The target is the thiamine biosynthesis protein ThiS from Gammaproteobacteria.

Target sequence: MATVAQIYINGESQQLESNVTLAHLLNELGLAGKRLAVELNQEIVPRSTYAEVVLEADDRIEIVQAIGGG

Starting nanobody, numbered sequentially along the chain: QVQLVETGGGLVQAGGSLRLSCAASGNIDSPNRMGWYRQAPGKQRELVAAITNTGRTEYADSVQGRFTISRDNAKNAVYLQMNSLTPEDTAVYFCNATYYILEGTLKKYNYWGQGTQVTVSS

Here is the predicted structure of the unmutated complex.
């Protein structure tokens, strides 16, 4: 039985099964492999850790197009 | 612009089955998520089932085990097989398609069909 959690993506709520990783979410958004920056709860998430980050209820995710430099 | 065309609604006896179909047109990209919502008289629209471009499914508790959502990505179509119907399933069923586009920030676009009536008689 999947547990549904509410998360926020760029300020908009979404329902998400428990134990979904950030990498999986990005794939469902059509963003796998795209040049982007992700913040989880106001902290930058390194791309190398996307598959290890498990999303939880009330997580706030900000996704923006990455611009070079930095 | 995306248009959604729903078919398969109708009148059925309790215990019966229906299969709803919906196809998205007007945009050649596959929707990131497609699903079915329903609205009964005097109630708010509620999620019935959804399926993502990766095949992950989501069902309302009240339909779990009785309804099956599936998707044909080549046709941008979604299907809802509804078994063991009860009068409580009577509602207008709406198809939904969601697209996500990254344009500086992530933008979400939702499209809805006109709805198809499902009526389950006792």
């Amino acid at each position: 039985m999947a547990t549904v959690a509410q998360i926020y993506i760029n300020g908009e709520s979404q329902q998400l099964e428990s134990n979904v990783t950030l990498a999986h979410l990005l794939n469902e958004l059509g963003l796998a492999g795209k040049r982007l920056a992700v913040e989880l709860n106001q902290e930058i998430v390194p791309r190398s850790t996307y598959a290890e980050v498990v999303l939880e209820a009330d997580d706030r995710i900000e996704i923006v197009q990455a611009i070079g430099g930095g | 612009q995306v248009q959604l065309v729903e078919t398969g609604g109708g009148l059925v006896q309790a215990g019966g089955s229906l299969r709803l179909s919906c196809a998205a047109s007007g945009n050649i990209d596959s929707p990131n998520r497609m699903g079915w919502y329903r609205q009964a008289p005097g109630k708010q629209r509620e999620l019935v089932a959804a399926i993502t471009n990766t095949g992950r499914t989501e069902y309302a508790d009240s339909v779990q085990g009785r309804f099956t959502i599936s998707r044909d990505n080549a046709k941008n179509a979604v299907y809802l097989q509804m078994n063991s119907l009860t009068p409580e399933d009577t509602a207008v069923y709406f198809c939904n398609a969601t697209y996500y586009i990254l344009e500086g920030t992530l933008k979400k676009y939702n499209y809805w069909g006109q709805g198809t009536q499902v009526t389950v008689s006792s």

Every structure and binding effect described here is computed, not measured.

Design 1 makes Tyr100→Phe + Leu102→Thr + Gly104→Glu in the binder's CDR3 loop. The starting nanobody has no reliable pose on ThiS, so the old residues have no known partners. Here's what the trio does to this binder: it lowers predicted affinity. The pose stays uncertain, leaving no contacts to explain why.

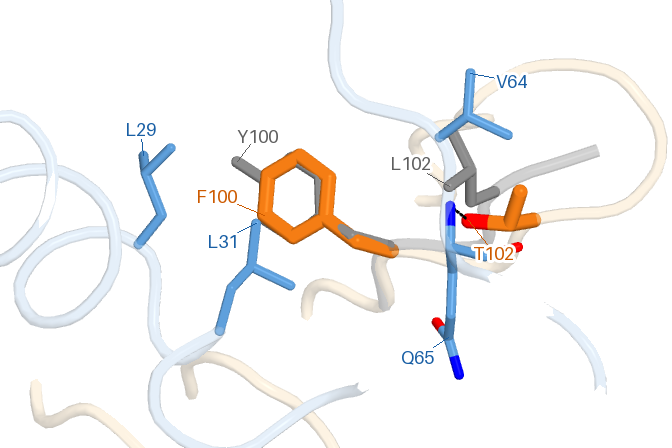
Leu102→Thr and Tyr100→Phe near target Leu29, Leu31, Val64 and Gln65, with the old binder laid onto the new pose, old side chains in gray, new ones in orange and target residues in blue. Throughout, dashed lines are the polar contacts of just the one model drawn; the description keeps to bonds found in a majority of the models.

Design 2 pairs Arg56→Thr + Tyr100→Phe, in CDR2 and CDR3, where neither old residue can be placed against the target. Within the binder, these changes decrease modelled affinity for ThiS. No dependable pose emerges, and the effects of the two cannot be separated.

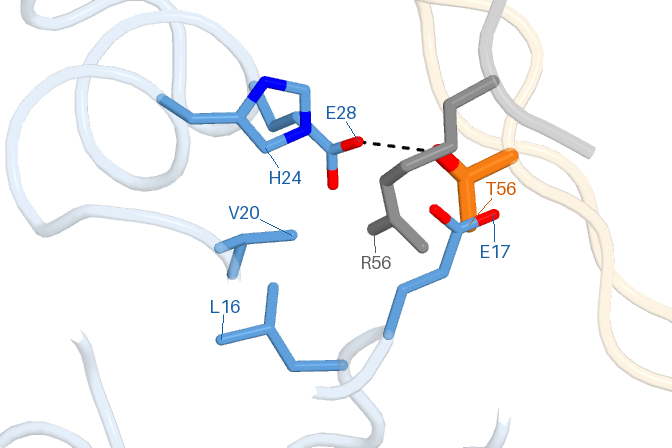
Arg56→Thr with target Leu16, Glu17, Val20, His24 and Glu28.

Design 3 tries Asn110→Lys alone, at a CDR3 position with no established contacts. When it is applied, binding is expected to weaken. The added positive charge does not settle the nanobody onto a site, and the starting sequence remains the current lead.

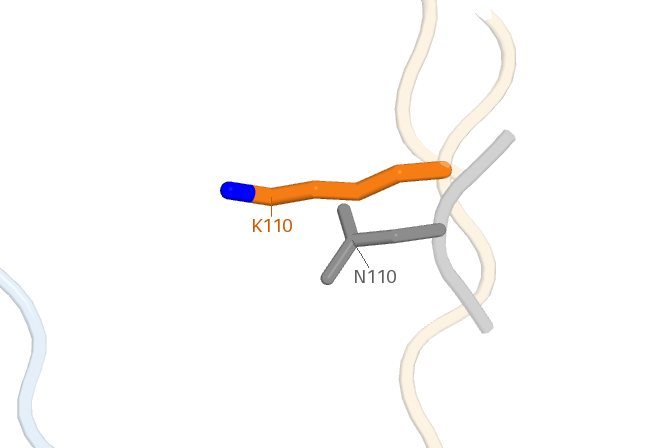
Asn110→Lys, with no target residue near enough to draw.

Design 4 swaps polar side chains for greasy ones with Asn53→Val + Thr105→Ile, in CDR2 and CDR3. What the old residues touch is again unknown. Were the binder to take on both, the predicted result would be a loss of binding. The model is still too uncertain to suggest a cause.

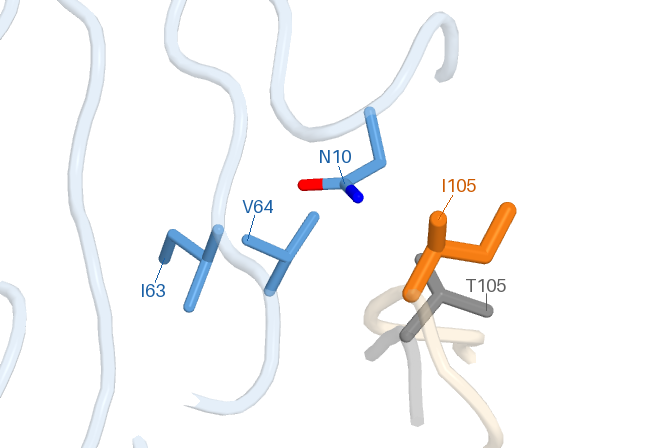
Thr105→Ile beside target Asn10, Ile63 and Val64.

Design 5 makes Glu58→Val, replacing an acidic CDR2 residue with no known partner. This variant is predicted to gain a great deal of affinity, and it becomes the current lead.

There is now a credible pose, with Val58 resting against the target's strand residues Val4, Leu16 and Glu17. A glutamate here would probably press its charge against hydrophobic side chains and close to another negative charge. Valine avoids both problems and supplies a compact nonpolar surface.

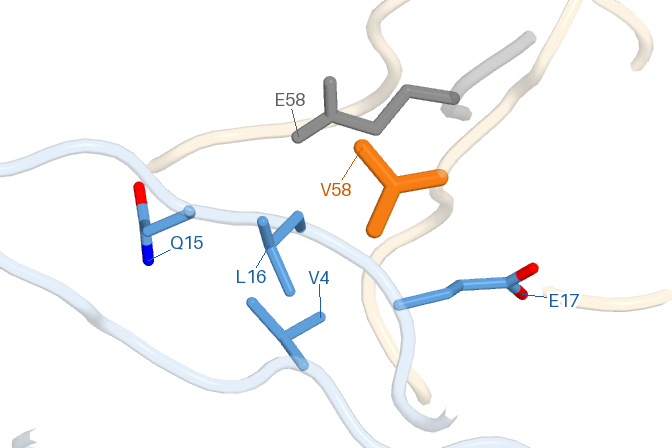
Glu58→Val with target Val4, Gln15, Leu16 and Glu17.

Design 6 tests Tyr100→Phe by itself. In the current lead, this CDR3 tyrosine hydrogen-bonds to target Gln14 and leans on Leu29. Here's what removing its hydroxyl does: it lowers computed affinity. Phe100 still meets Leu29, but the bond to Gln14 is gone, which suggests that the polar tip matters in its own right.

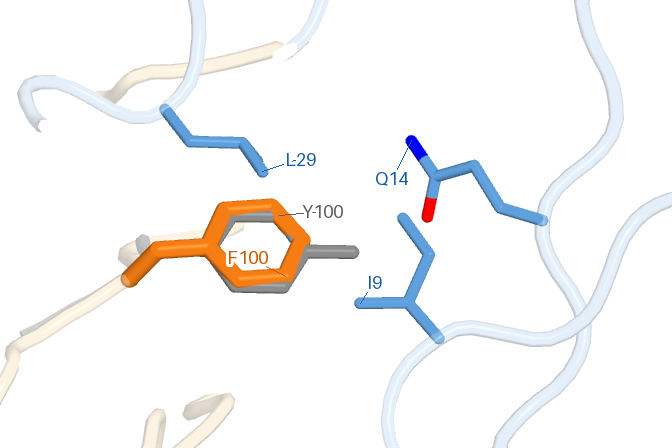
Tyr100→Phe among target Ile9, Gln14 and Leu29.

Design 7 combines Arg33→Ile + Tyr59→His. Arg33, in CDR1, lies against target Gln14 and hydrogen-bonds to the backbone of Gln15, while Tyr59, in CDR2, only grazes Val4. The pair greatly increases the binder's predicted affinity, and the current lead takes on both.

Ile33 keeps the packing on Gln14 without the backbone bond, and His59 is as peripheral as the tyrosine was. Elsewhere, the binder's Tyr100 gains contact with target Ile9, and its Lys108 bonds to Gln14. Removing the long, charged arginine may let CDR3 settle closer, though neither change is tested alone.

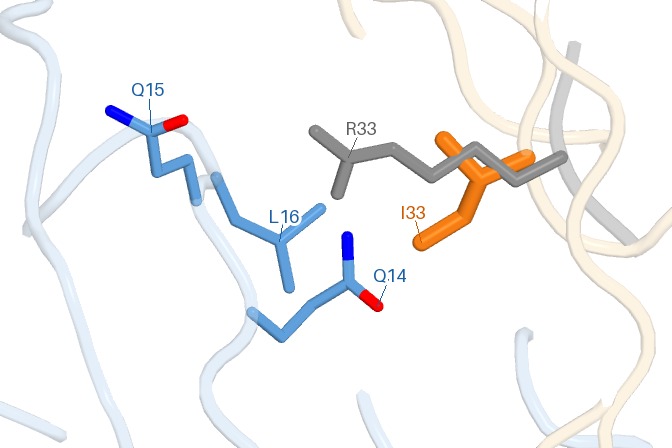
Arg33→Ile next to target Gln14, Gln15 and Leu16.

Design 8 makes Asn53→Ile + Lys108→Ser + Asn110→Lys. Asn53 packs against target Glu28 and hydrogen-bonds to its backbone. In CDR3, Lys108 lies along Glu12 and bonds to Gln14 and the Ser13 backbone, while Asn110 has no lasting contact. With all three applied, modelled binding strengthens, and this becomes the current lead.

Ser108 only brushes Glu12, but Lys110 takes over the bonds to Ser13 and Gln14. Ile53 keeps the packing on Glu28 without the hydrogen bond. The binder's Thr54 gains a backbone bond to Glu28, Val58 reaches Thr3, and Leu106 pairs backbone to backbone with Ile63, while Arg56 gives up Val20 and a salt bridge to Glu28. The benefit may lie in this wider resettling. Asn110→Lys fares worse in design 3, so its value seems to depend on the surrounding sequence.

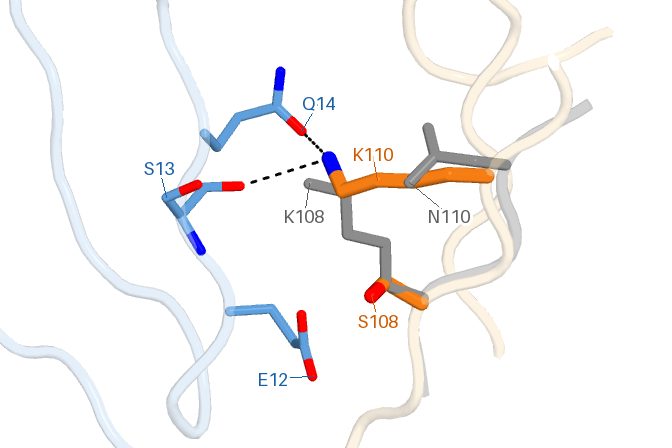
Lys108→Ser and Asn110→Lys along target Glu12, Ser13 and Gln14.

Design 9 is Ile33→Leu + Thr52→Gly + Thr54→Val. Ile33 sits on target Gln14, and both CDR2 threonines pack against and hydrogen-bond to Glu28, on the target's helix. Were the binder to adopt these changes, the result would be a large predicted loss of binding.

Leu33 still touches Gln14, but Gly52 hardly reaches Glu28, and Val54 retains only packing and a backbone bond. New backbone bonds form nearby, while the binder's Leu102 loses target Leu31. Stripping the threonine hydroxyls away from an acidic side chain is a plausible cause, though the changes are not isolated.

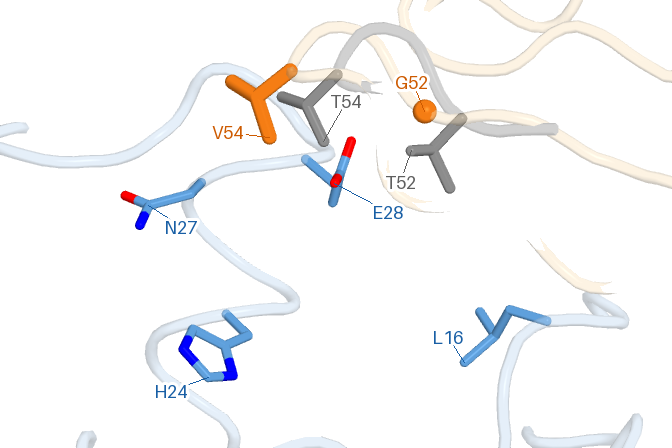
Thr54→Val and Thr52→Gly with target Leu16, His24, Asn27 and Glu28.

Design 10 makes Thr105→Ser in CDR3, where the threonine hydrogen-bonds to target Asn10 and the backbone of Ile63. The variant is expected to keep roughly the affinity of the current lead, which stays in place. Ser105 only skims Asn10, Ile63 and Val64, so the threonine's bonds appear to contribute little overall.

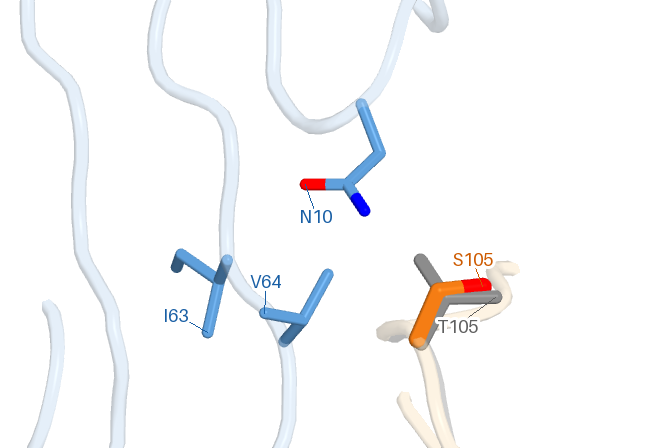
Thr105→Ser beside target Asn10, Ile63 and Val64.

Design 11 tries Asn32→Leu. This CDR1 asparagine hydrogen-bonds to the backbone of target Glu28 and packs against Leu29. Here's what the change does: it sharply lowers predicted affinity.

Leu32 keeps the contact with Leu29, and CDR3 even picks up contacts with target Leu36 and Gln65, although Val58 loses Thr3. But leucine's side chain cannot donate a hydrogen bond. It probably leaves a backbone carbonyl near the end of the helix covered and without a partner.

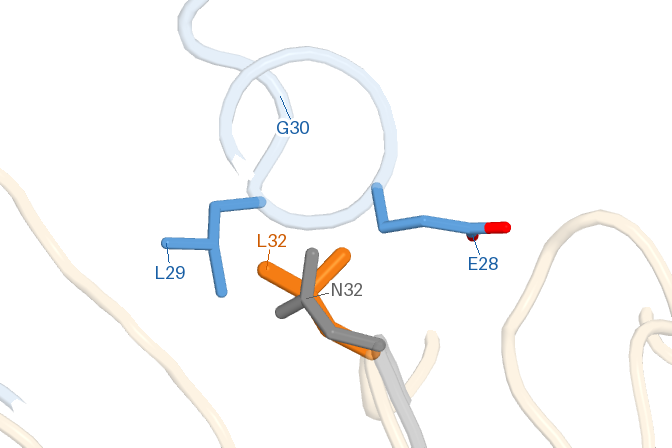
Asn32→Leu with target Glu28, Leu29 and Gly30.

Design 12 makes Leu106→His. The CDR3 leucine nestles against target Leu31 and Ile63, while its backbone bonds to Asn10 and to the Ile63 backbone. This change greatly decreases the binder's computed affinity.

His106 holds no stable contact with ThiS. The disturbance spreads to the helix, where the binder's Asn32, Thr52 and Thr54 each lose or rearrange a bond to Glu28. A polar ring seems a poor fit for this hydrophobic spot, and the leucine likely anchors the loop for backbone pairing.

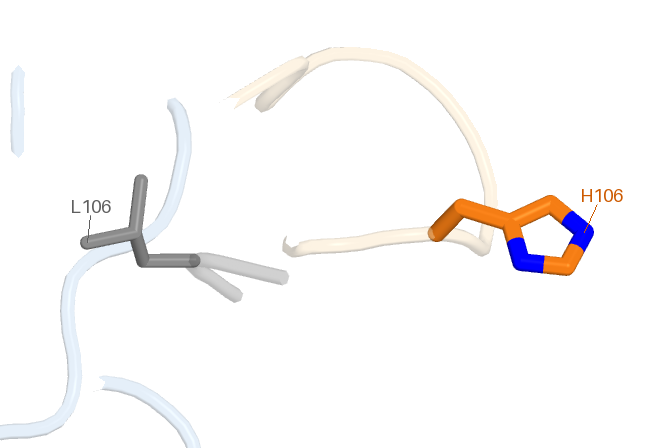
Leu106→His, with the old binder laid onto the new pose and no target residue within drawing range.

Design 13 puts in a much larger residue with Thr105→Tyr, replacing the threonine that bonds to target Asn10 and Ile63. When it is applied, predicted binding persists about unchanged, and the current lead stands. Tyr105 trades those bonds for packing on Asn10 and Val64 and a hydrogen bond to Glu62. With both serine and tyrosine accepted, the position looks tolerant of size.

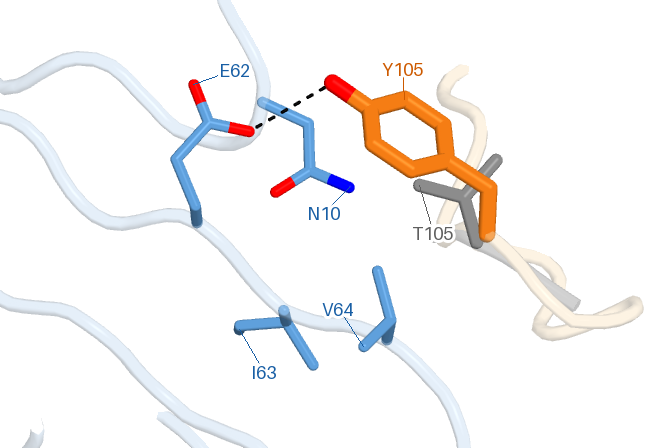
Thr105→Tyr with target Asn10, Glu62, Ile63 and Val64.

Design 14 changes CDR2 with Thr52→Asn + Arg56→Val. Thr52 bonds to and packs on target Glu28. Arg56 forms a salt bridge with Glu17, and both lies against and hydrogen-bonds to His24. Were the binder to take on this pair, the modelled result would be a steep loss of binding.

Asn52 touches Glu28 without bonding to it, and Val56 scarcely reaches His24 or Glu28. The binder's Thr54 and Asn32 also lose their bonds to Glu28. The likely problem is that this acidic region loses its polar partners, which new Leu102 packing on Leu36 and Val64 does not offset.

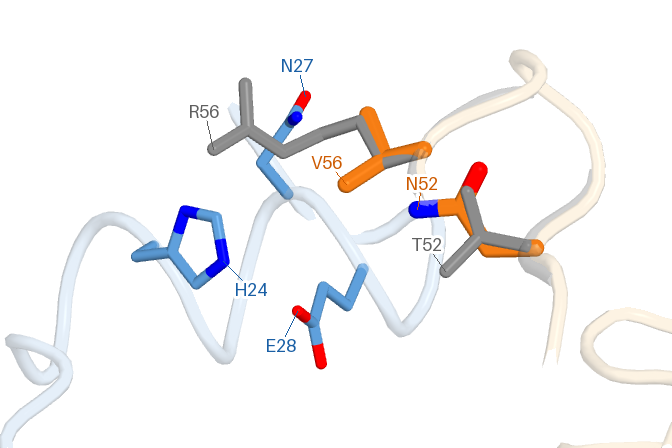
Arg56→Val and Thr52→Asn near target His24, Asn27 and Glu28, with the old binder laid onto the new pose.

Design 15 makes Thr54→Val + Tyr100→Lys. Thr54 grips target Glu28 through side chain and backbone, while Tyr100 packs among Ile9, Gln14 and Leu29 and bonds to Gln14. This variant is predicted to lose a great deal of affinity.

The pose becomes unreliable, so no new contacts can be assigned. Putting a charge between Ile9 and Leu29 could be costly, as could removing a hydroxyl from beside Glu28.

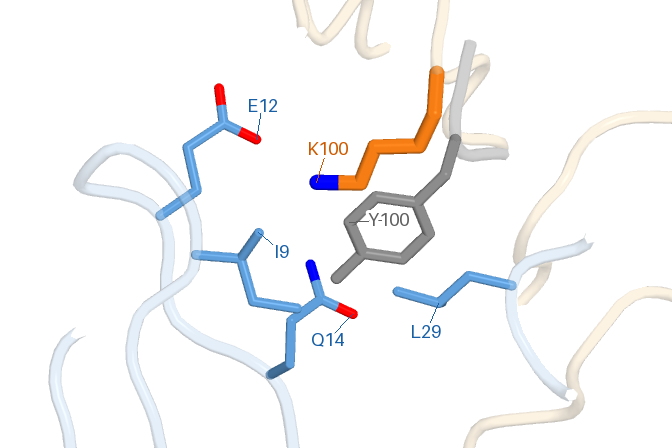
Tyr100→Lys with target Ile9, Glu12, Gln14 and Leu29.

Design 16 pairs Ile33→His + Thr105→Ala. Ile33 rests on target Gln14, and Thr105 bonds to Asn10 and Ile63. Here's what the pair does: it lowers expected affinity.

His33 packs on Leu16 instead of Gln14, and Ala105 makes only glancing contacts. In CDR2, Arg56 regains its salt bridge to Glu28, while Thr54 loses its backbone bond there. Position 105's tolerance casts suspicion on the histidine, but alanine is not tested alone.

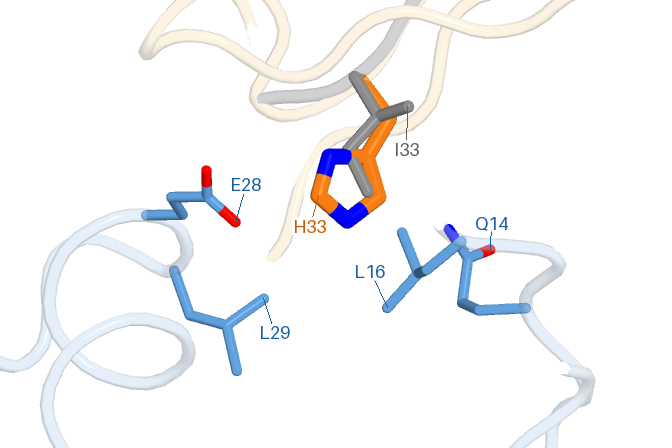
Ile33→His among target Gln14, Leu16, Glu28 and Leu29.

Design 17 is Thr54→Arg + Arg56→Lys + Leu102→Trp. Thr54 bonds to target Glu28, Arg56 engages Glu17 and His24, and Leu102 in CDR3 packs against Leu31 and Gln65. Together, the changes greatly decrease the binder's predicted affinity.

Arg54 lies on Glu28 without forming a salt bridge, so opposite charges alone do not ensure a pairing. Lys56 keeps the bridge to Glu17 but leaves His24 for Glu28, and Trp102 exchanges Leu31 for Val64. The binder's Asn32 and Tyr100 lose their bonds to Glu28 and Gln14, respectively. The bulkier residues may be pushing the interface out of alignment.

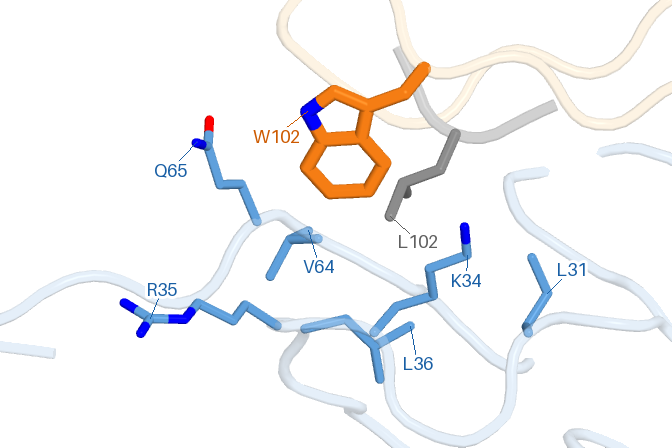
Leu102→Trp with target Leu31, Lys34, Arg35, Leu36, Val64 and Gln65.

Design 18 shortens side chains with Ile33→Val + Arg56→Thr. Ile33 touches target Gln14, and Arg56 spans Glu17 and His24. When both are applied, binding is predicted to weaken.

Val33 still meets Gln14, although the binder's Lys110 loses its bond there. Thr56 bonds to Glu28 but gives up Glu17 and His24. Arginine's reach and charge may be what is missing, though the valine could share the blame.

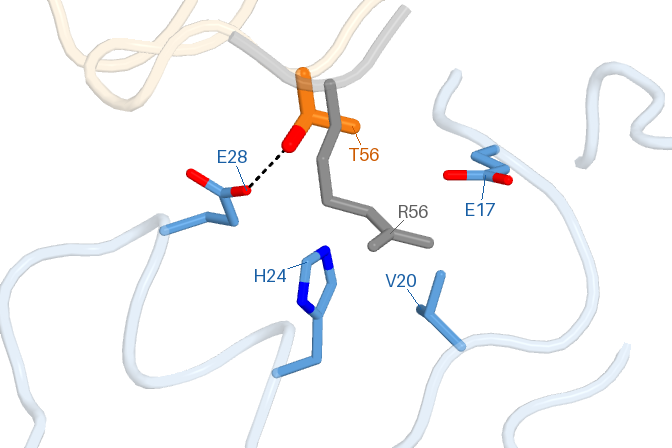
Arg56→Thr with target Glu17, Val20, His24 and Glu28.

The best overall is design 8, which carries Arg33→Ile + Asn53→Ile + Glu58→Val + Tyr59→His + Lys108→Ser + Asn110→Lys. It has a confidently modelled interface and is predicted to bind far better than the starting nanobody.

Its sequence: QVQLVETGGGLVQAGGSLRLSCAASGNIDSPNIMGWYRQAPGKQRELVAAITITGRTVHADSVQGRFTISRDNAKNAVYLQMNSLTPEDTAVYFCNATYYILEGTLKSYKYWGQGTQVTVSS

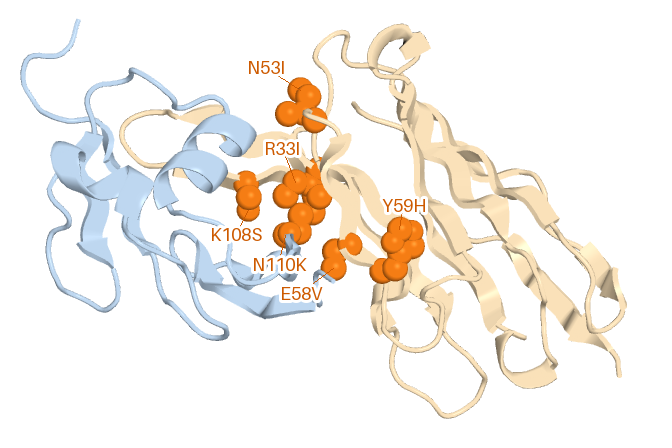
The whole final complex, with the target in pale blue, the binder in pale orange and the side chains that differ from the start as orange spheres.

What ThiS wants, according to these predictions, is nonpolar packing combined with well-placed hydrogen bonds. The single changes give the clearest guidance. They favor valine over glutamate at binder position 58, against target Val4, Leu16 and Glu17, and leucine at 106, against Leu31 and Ile63. They also favor asparagine at 32 for the Glu28 backbone, and tyrosine at 100, with its ring on Ile9 and Leu29 and its hydroxyl available to Gln14.

The grouped changes point, less firmly, to threonines at 52 and 54 around Glu28, and to arginine at 56 reaching Glu17 and His24. They also support isoleucine at 33, leucine at 102, and a lysine at 110 that bonds to Ser13 and Gln14. Position 105 has more freedom, accepting threonine, serine or tyrosine.

The predictions argue against an acid at 58, a polar ring at 106, and the loss of hydrogen-bond donors at 32 and 100. Above all, they discourage disturbing the polar network around target Glu28, which is disrupted in every design with a large predicted loss.